Interviewer: The target is the molybdopterin synthase sulfur carrier subunit from Coemansia.

Its sequence is: MVEFKALYFASARDAALGKQSEILQVAGKQPVTLAAAVECIKATYPKMEPVLTSAMVALNETYCDQDDMASTEVKDRDTVAIIPPVSGG

The starting minibinder is: SLRSFLALAQKRLKELEKVEADEKALLKLAKPIVKEMKREAKKVAREHPEFKRQNQAALGAINDMQEHPSVEGIMFLMKFLINATKKMIAQ

Modelled complex:
């Protein structure tokens, strides 16, 4: 089981019921992928799914391309940030 | 320039990391830093379109941190922009 910190900005914070951050756990065999961590977030907050269609996902303060999420390992105590585009600038 | 922005962001992050205080006190110190980072990041984005394109979400999240500030969020975005700027300089 991997524990990671989810960090939510803007509309992602709204989808997370106002939480800026929280600790989530992904059960299963290691290595846990960033894709699996994101699925854990979606399962926890269904309203996160439309936010994630356009959001940037970062692992430990580094952007992770959507194409690389299934091959990127999330380790215990990593931070996964959901950073949606913000209209209006 | 990218290097000037990087140096500034690193300096300001270290200033925040040195301060041992509660969330409200840290936010008072962080608010002018966020405003400065927003201003300077916009300058760099104007000079470097690829910086703007690659960091547009983070620049928008800085606006969110001005309206709904958290020390954790502010420091994360500063580290994010530092890492992204280092990567662009290395190219």

Designer: Every structure and every effect on binding here is a computed prediction, not a measurement.

Interviewer: What does N63D do to the starting binder?

Designer: It leaves predicted binding about the same, so the starting design remains the current lead. The binder's Asn63, on helix 3, only grazes the target's Gly89, and aspartate finds no lasting partner. There seems to be little to lose here.

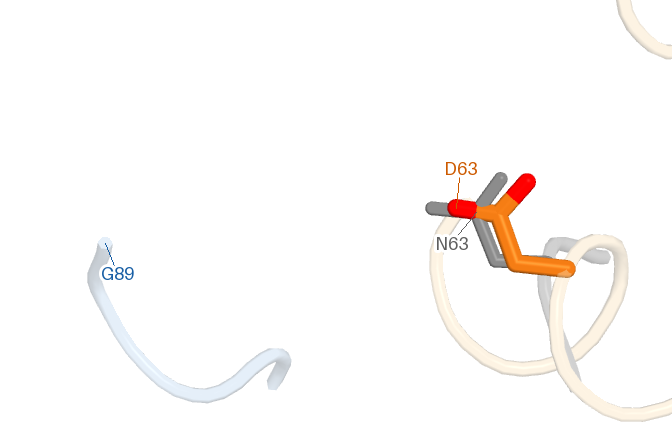
N63D beside the target's Gly89, with the old side chain in gray, the new one in orange and the target in blue. The close-ups each come from a single predicted structure, whose polar contacts are dashed; the text counts only contacts that most of the models share.

Interviewer: How about H68Y/F76M?

Designer: That design is predicted to bind more weakly, and neither mutation is kept. On helix 4, the binder's Phe76 lies against the target's Leu7, Phe9, Ala58, Glu61, Thr79 and Ala81, of which methionine retains only Leu7 and Ala81. In the binder's loop, Tyr68 touches the target's Arg13 as histidine does and adds a backbone hydrogen bond to its Gln20. Poorer coverage of a mostly nonpolar surface is a plausible cause, but the mutations aren't separated.

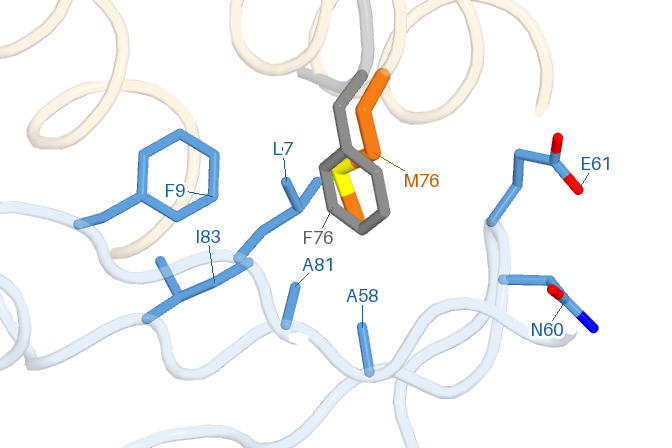
F76M among the target's Leu7, Phe9, Ala58, Glu61 and Ala81.

Interviewer: What happens with D64L?

Designer: It is expected to be a stronger binder and becomes the current lead. The binder's Asp64, on helix 3, hydrogen-bonds to the backbone of the target's Ala10 and forms a salt bridge with its Arg13. Leucine trades these for nonpolar contact with the target's Phe9 and Val86. The binder also shifts, bringing its Arg53 to the target's Asp65 and its Asn63 to the target's Gly88, so the gain may belong to the whole new arrangement.

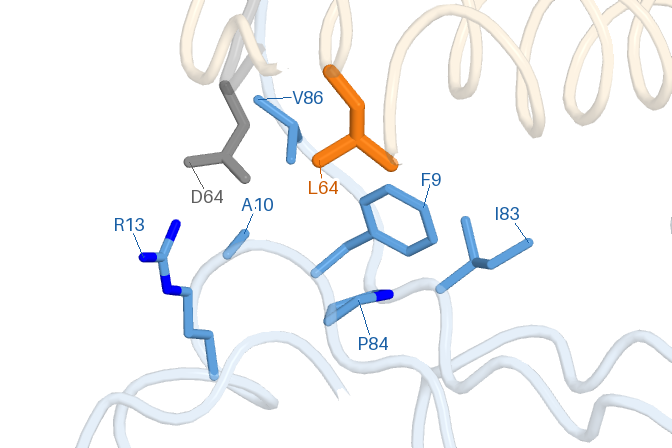
D64L with the target's Phe9, Ala10, Arg13 and Val86.

Interviewer: And R53L/F80M?

Designer: Predicted binding hardly moves, and the lead stays. Leucine at binder position 53, on helix 3, gives up arginine's contact with the target's Tyr63 and salt bridge to its Asp65. On helix 4, the binder's Met80 keeps phenylalanine's contacts with the target's Glu61, Tyr63 and Ile83, but not Met56 or Ala58. The contacts don't explain why these losses cost so little.

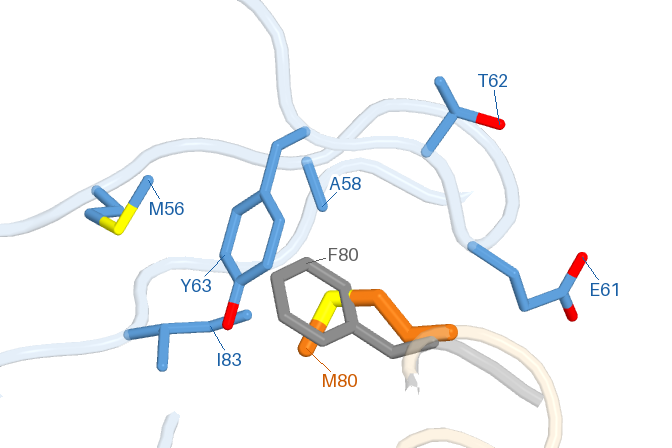
F80M with the target's Met56, Ala58, Glu61, Tyr63 and Ile83.

Interviewer: What comes of F76H?

Designer: The design is predicted to bind much more weakly and is set aside. Histidine still meets the target's Leu7, Phe9 and Glu61, but loses Thr79 and Ala81. The binder's contacts from Arg53, Ala57 and Asn63 to the target's Asp65, Met56 and Gly88, respectively, also go. In this lead, a smaller, more polar ring may unsettle the wider fit.

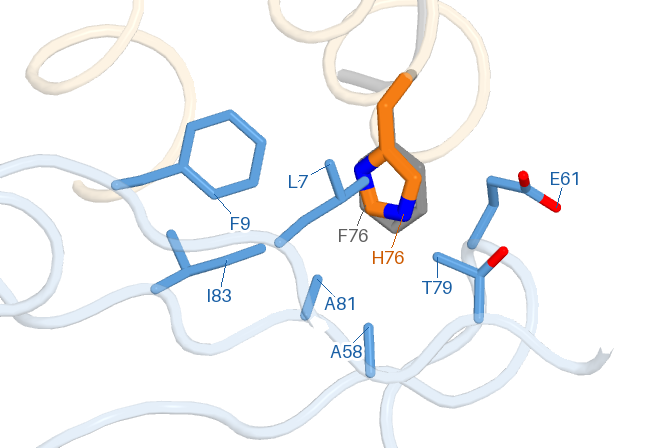
F76H among the target's Leu7, Phe9, Glu61, Thr79 and Ala81.

Interviewer: How does E72L fare?

Designer: It is expected to bind about as well as the current lead, so it isn't adopted. The binder's Glu72, on helix 4, forms a salt bridge with the target's Lys5, hydrogen-bonds to its Ser21 and touches its Leu7. Leucine rests against the target's Leu7 and Gln20. Nonpolar packing perhaps offsets the lost polar bonds.

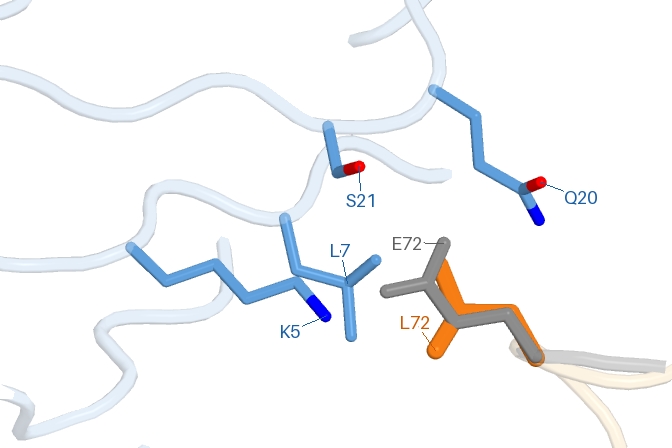
E72L with the target's Lys5, Leu7, Gln20 and Ser21.

Interviewer: What about F76Y?

Designer: A far weaker binder is expected, and the lead is unchanged. Tyrosine keeps phenylalanine's contacts and adds a hydrogen bond to the backbone of the target's Glu61, so the local contacts don't explain the drop. Helix 3 does lose the same links to the target's Asp65, Met56 and Gly88 as with histidine. Accommodating the hydroxyl may disturb the fit elsewhere.

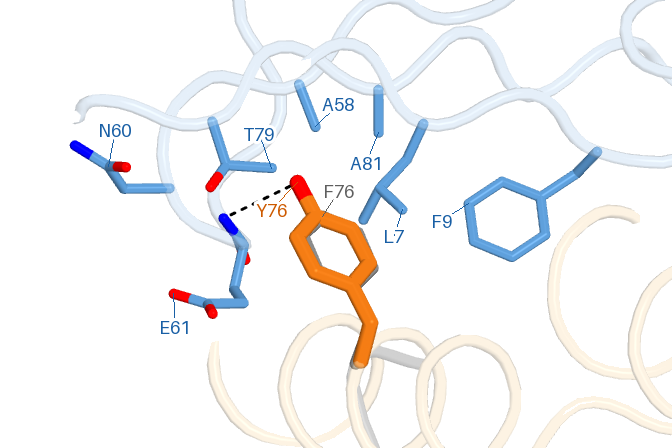
F76Y among the target's Leu7, Phe9, Glu61, Thr79 and Ala81.

Interviewer: And the same swap a turn along, F80Y?

Designer: It is predicted to bind more weakly, so the binder keeps Phe80. Tyrosine holds on to the target's Ala58, Tyr63 and Ile83 but loses Met56 and Glu61, and those helix 3 links disappear again. A polar ring tip may sit poorly on this largely hydrophobic patch.

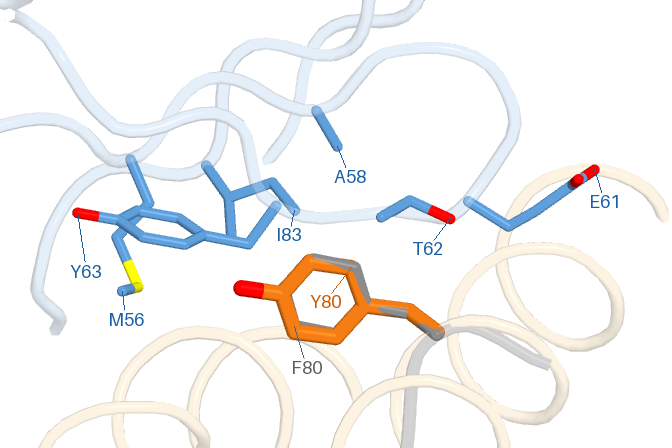
F80Y with the target's Met56, Ala58, Glu61, Tyr63 and Ile83.

Interviewer: What is the effect of R53K?

Designer: No real change in binding is predicted, and arginine stays. Lysine is also long and positively charged, and it reproduces both the contact with the target's Tyr63 and the salt bridge to its Asp65.

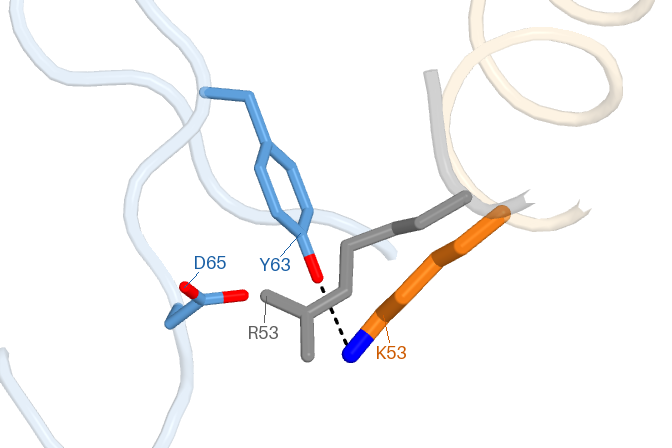
R53K beside the target's Tyr63 and Asp65.

Interviewer: Over on helix 2, what does K38N do?

Designer: It is expected to make a weaker binder and isn't kept. The binder's Lys38 hydrogen-bonds to the backbone of Gly88 in the target's tail, while asparagine has no stable contact, probably for lack of reach. Helix 3 also loses its links to the target's Asp65, Met56 and Gly88.

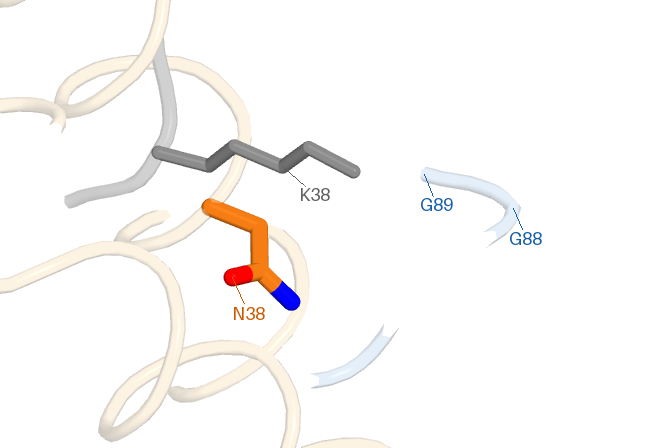
K38N near the target's Gly88 and Gly89.

Interviewer: How does Q54E/E72L turn out?

Designer: This design is predicted to bind more tightly and becomes the current lead, with D64L carried along. On helix 3, the binder's Gln54 has no consistent partner, whereas glutamate lies against the target's Tyr63. The binder's Leu72 again exchanges polar bonds for packing with the target's Leu7 and Gln20. Since E72L alone is neutral in the same background, the gain likely comes from Q54E, by itself or in combination.

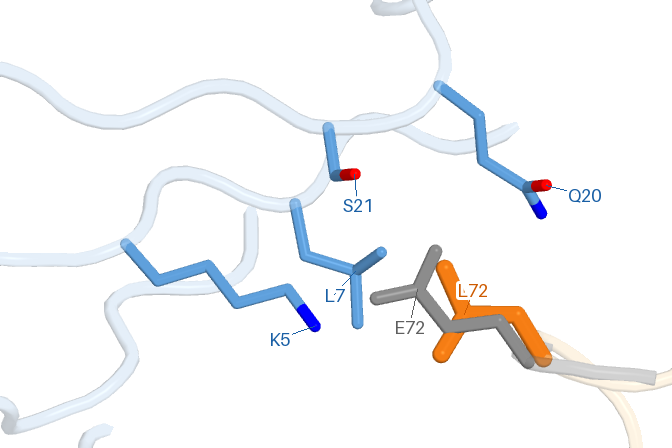
E72L near the target's Lys5, Leu7, Gln20 and Ser21.

Interviewer: What does F76H do in this background?

Designer: Here predicted binding is about level, and the binder keeps Phe76. Histidine retains the target's Leu7, Phe9, Glu61 and, this time, Ala81, while losing Asn60. Elsewhere some contacts go, but the binder's Met65 and Glu67 pick up the target's Phe9 and Val86. That may compensate, though the contacts don't settle it. The cost of a mutation can depend on the rest of the binder.

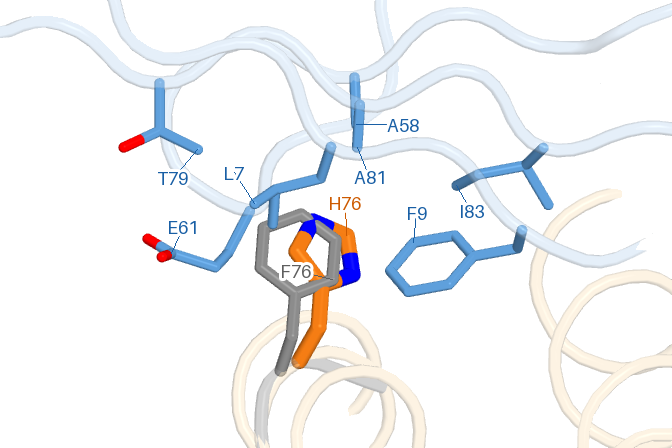
F76H with the target's Leu7, Phe9, Glu61 and Ala81.

Interviewer: And K38H?

Designer: It is predicted to bind far more weakly, so lysine remains. Histidine loses the hydrogen bond to the target's Gly88 and merely brushes its Gly89, and the binder's Arg53 loses its salt bridge. Together with asparagine's result, this suggests that lysine's length and charged tip help hold the target's tail.

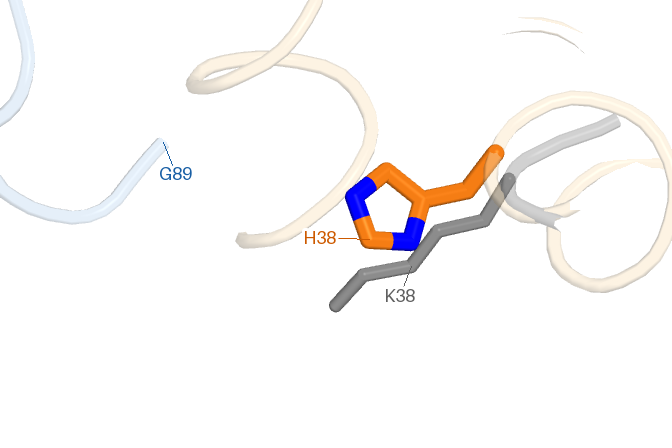
K38H near the target's Gly89, with the old binder laid onto the new pose.

Interviewer: Where does E67D/F80W land?

Designer: It is expected to be a much weaker binder, and both mutations are dropped. The binder's Glu67, on helix 3, only skims the target's Val86 and Ser87, and aspartate loses even that. The binder's Trp80 meets the target's Glu61, Thr62 and Tyr63 but leaves the hydrophobic Met56, Ala58 and Ile83. Tryptophan may be too bulky to sit where phenylalanine does, though neither mutation is isolated.

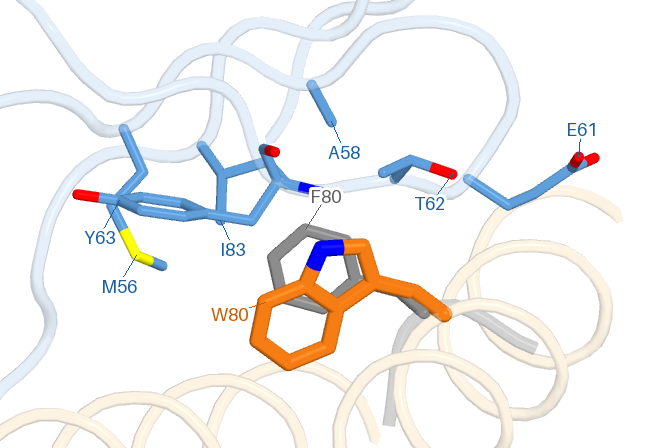
F80W with the target's Met56, Ala58, Glu61, Thr62, Tyr63 and Ile83.

Interviewer: What about L64Y/F76M?

Designer: Much weaker binding is predicted, and the lead holds. The binder's Tyr64 keeps the target's Phe9 but swaps Val86 for Ala10 and Arg13. The binder's Met76 retains only the target's Leu7 and Glu61, and the whole binder repositions. Methionine again covers less than the ring, but the loss can't be assigned to either mutation alone.

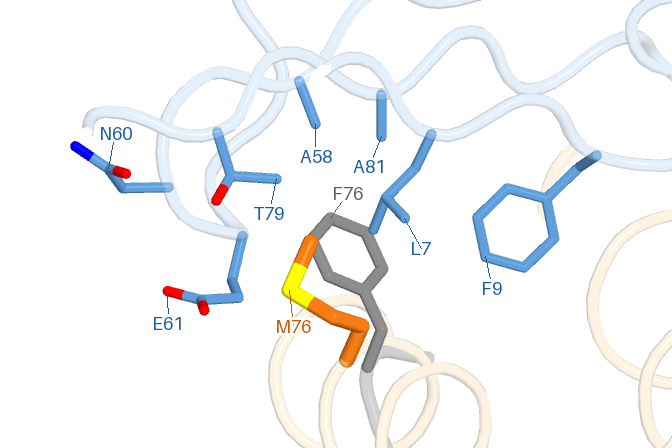
F76M among the target's Leu7, Phe9, Asn60, Glu61 and Ala81.

Interviewer: How does K79N compare?

Designer: It is predicted to bind far more weakly and isn't carried forward. At this helix 4 position, lysine and asparagine both touch the target's Glu61, so that contact doesn't explain it. The binder shifts, however, losing links from helix 3 to the target's Asp65, Tyr63 and Gly88. A long, positive side chain beside the glutamate may help steady the orientation.

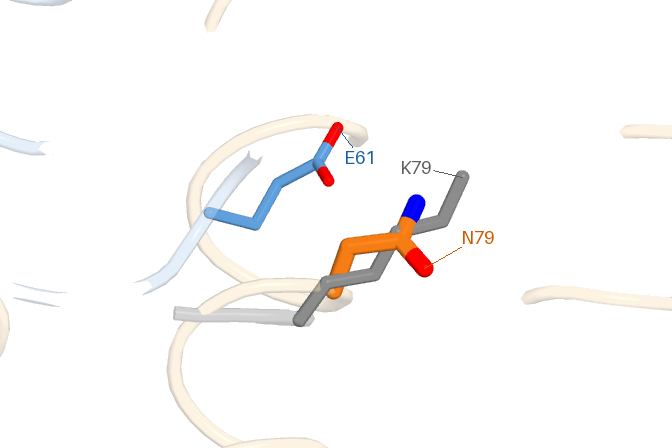
K79N beside the target's Glu61.

Interviewer: What happens with L64D, which restores the starting residue?

Designer: It is predicted to bind more tightly and becomes the current lead, retaining Q54E/E72L. Aspartate gives up the target's Val86, keeps Phe9, and regains the Ala10 backbone hydrogen bond and Arg13 salt bridge. The binder moves too: its Arg53 leaves the target's Asp65 for the backbone of Ala55, its Glu54 hydrogen-bonds to the target's Tyr63, and its Gln56 meets the target's Pro85. The preference at position 64 thus reverses once Q54E/E72L is present, perhaps because Glu54 supports this arrangement.

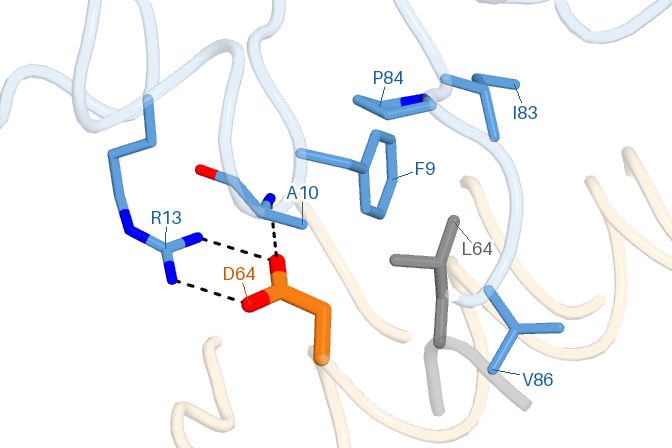
L64D with the target's Phe9, Ala10, Arg13 and Val86.

Interviewer: And G73P?

Designer: That design is expected to be a far weaker binder, so glycine stays. The binder's Gly73, on helix 4, lightly touches the target's Phe9 and Gln20. Proline contacts both more fully, yet the hydrogen bonds to the target's Ala55 and from the binder's Glu54 are lost. Proline's rigid ring may alter the helix or how it seats.

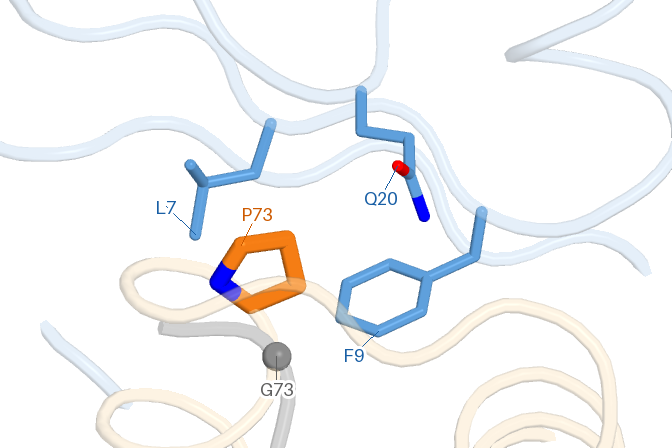
G73P near the target's Leu7, Phe9 and Gln20.

Interviewer: What does F76M do on its own?

Designer: It is predicted to bind much more weakly and is discarded. Phenylalanine spans the target's Leu7, Phe9, Ala58, Glu61, Thr79 and Ala81, while methionine reaches only Leu7 and Asn60. The binder's Arg53 and Glu54 also lose their hydrogen bonds. This isolates the mutation and suggests that a flexible chain can't stand in for a flat ring here.

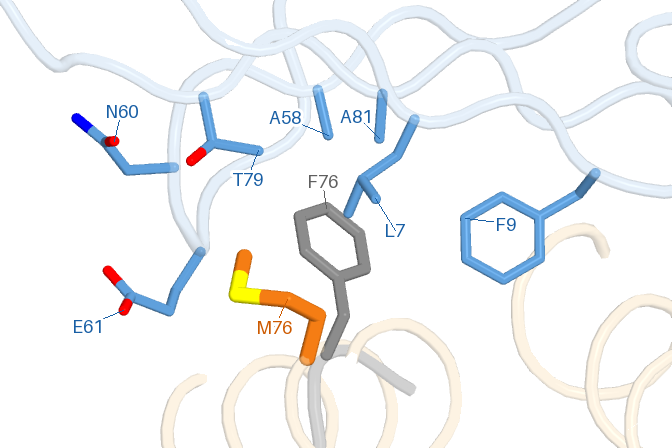
F76M with the target's Leu7, Phe9, Ala58, Asn60, Glu61, Thr79 and Ala81.

Interviewer: Which design is best overall?

Designer: The one differing from the start by Q54E/E72L. It is expected to be a far stronger binder than the starting design, and its interface is modelled with confidence.

Its sequence is: SLRSFLALAQKRLKELEKVEADEKALLKLAKPIVKEMKREAKKVAREHPEFKRENQAALGAINDMQEHPSVLGIMFLMKFLINATKKMIAQ

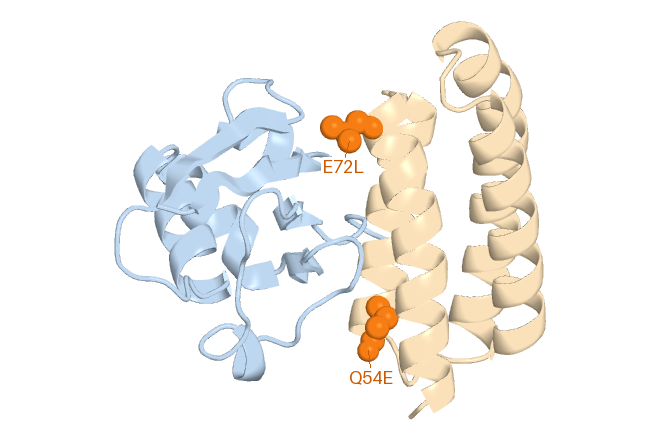
The final complex, with the target in pale blue, the binder in pale orange and the Q54E/E72L side chains as orange spheres.

Interviewer: So what does this target want from a binder?

Designer: The predictions favor phenylalanines on helix 4 covering the target's nonpolar strands: binder Phe76 over the target's Leu7, Phe9 and Ala81, and binder Phe80 over its Met56, Ala58 and Ile83. Around that core, they favor binder Glu54 against the target's Tyr63, accompanied by binder Leu72 against its Leu7. With that pair present, aspartate is preferred at binder position 64, bonding to the target's Ala10 and Arg13. Without it, leucine is.

They also favor keeping the binder's Lys38 and Lys79 over the shorter replacements tried, and Gly73 over proline. They disfavor methionine or tyrosine at binder position 76, where histidine is tolerated in only one background, and tyrosine and possibly tryptophan at 80. Binder positions 53 and 63 look more forgiving in the backgrounds tried. An added hydrogen bond or closer contact needs weighing against what the rest of the modelled interface gives up.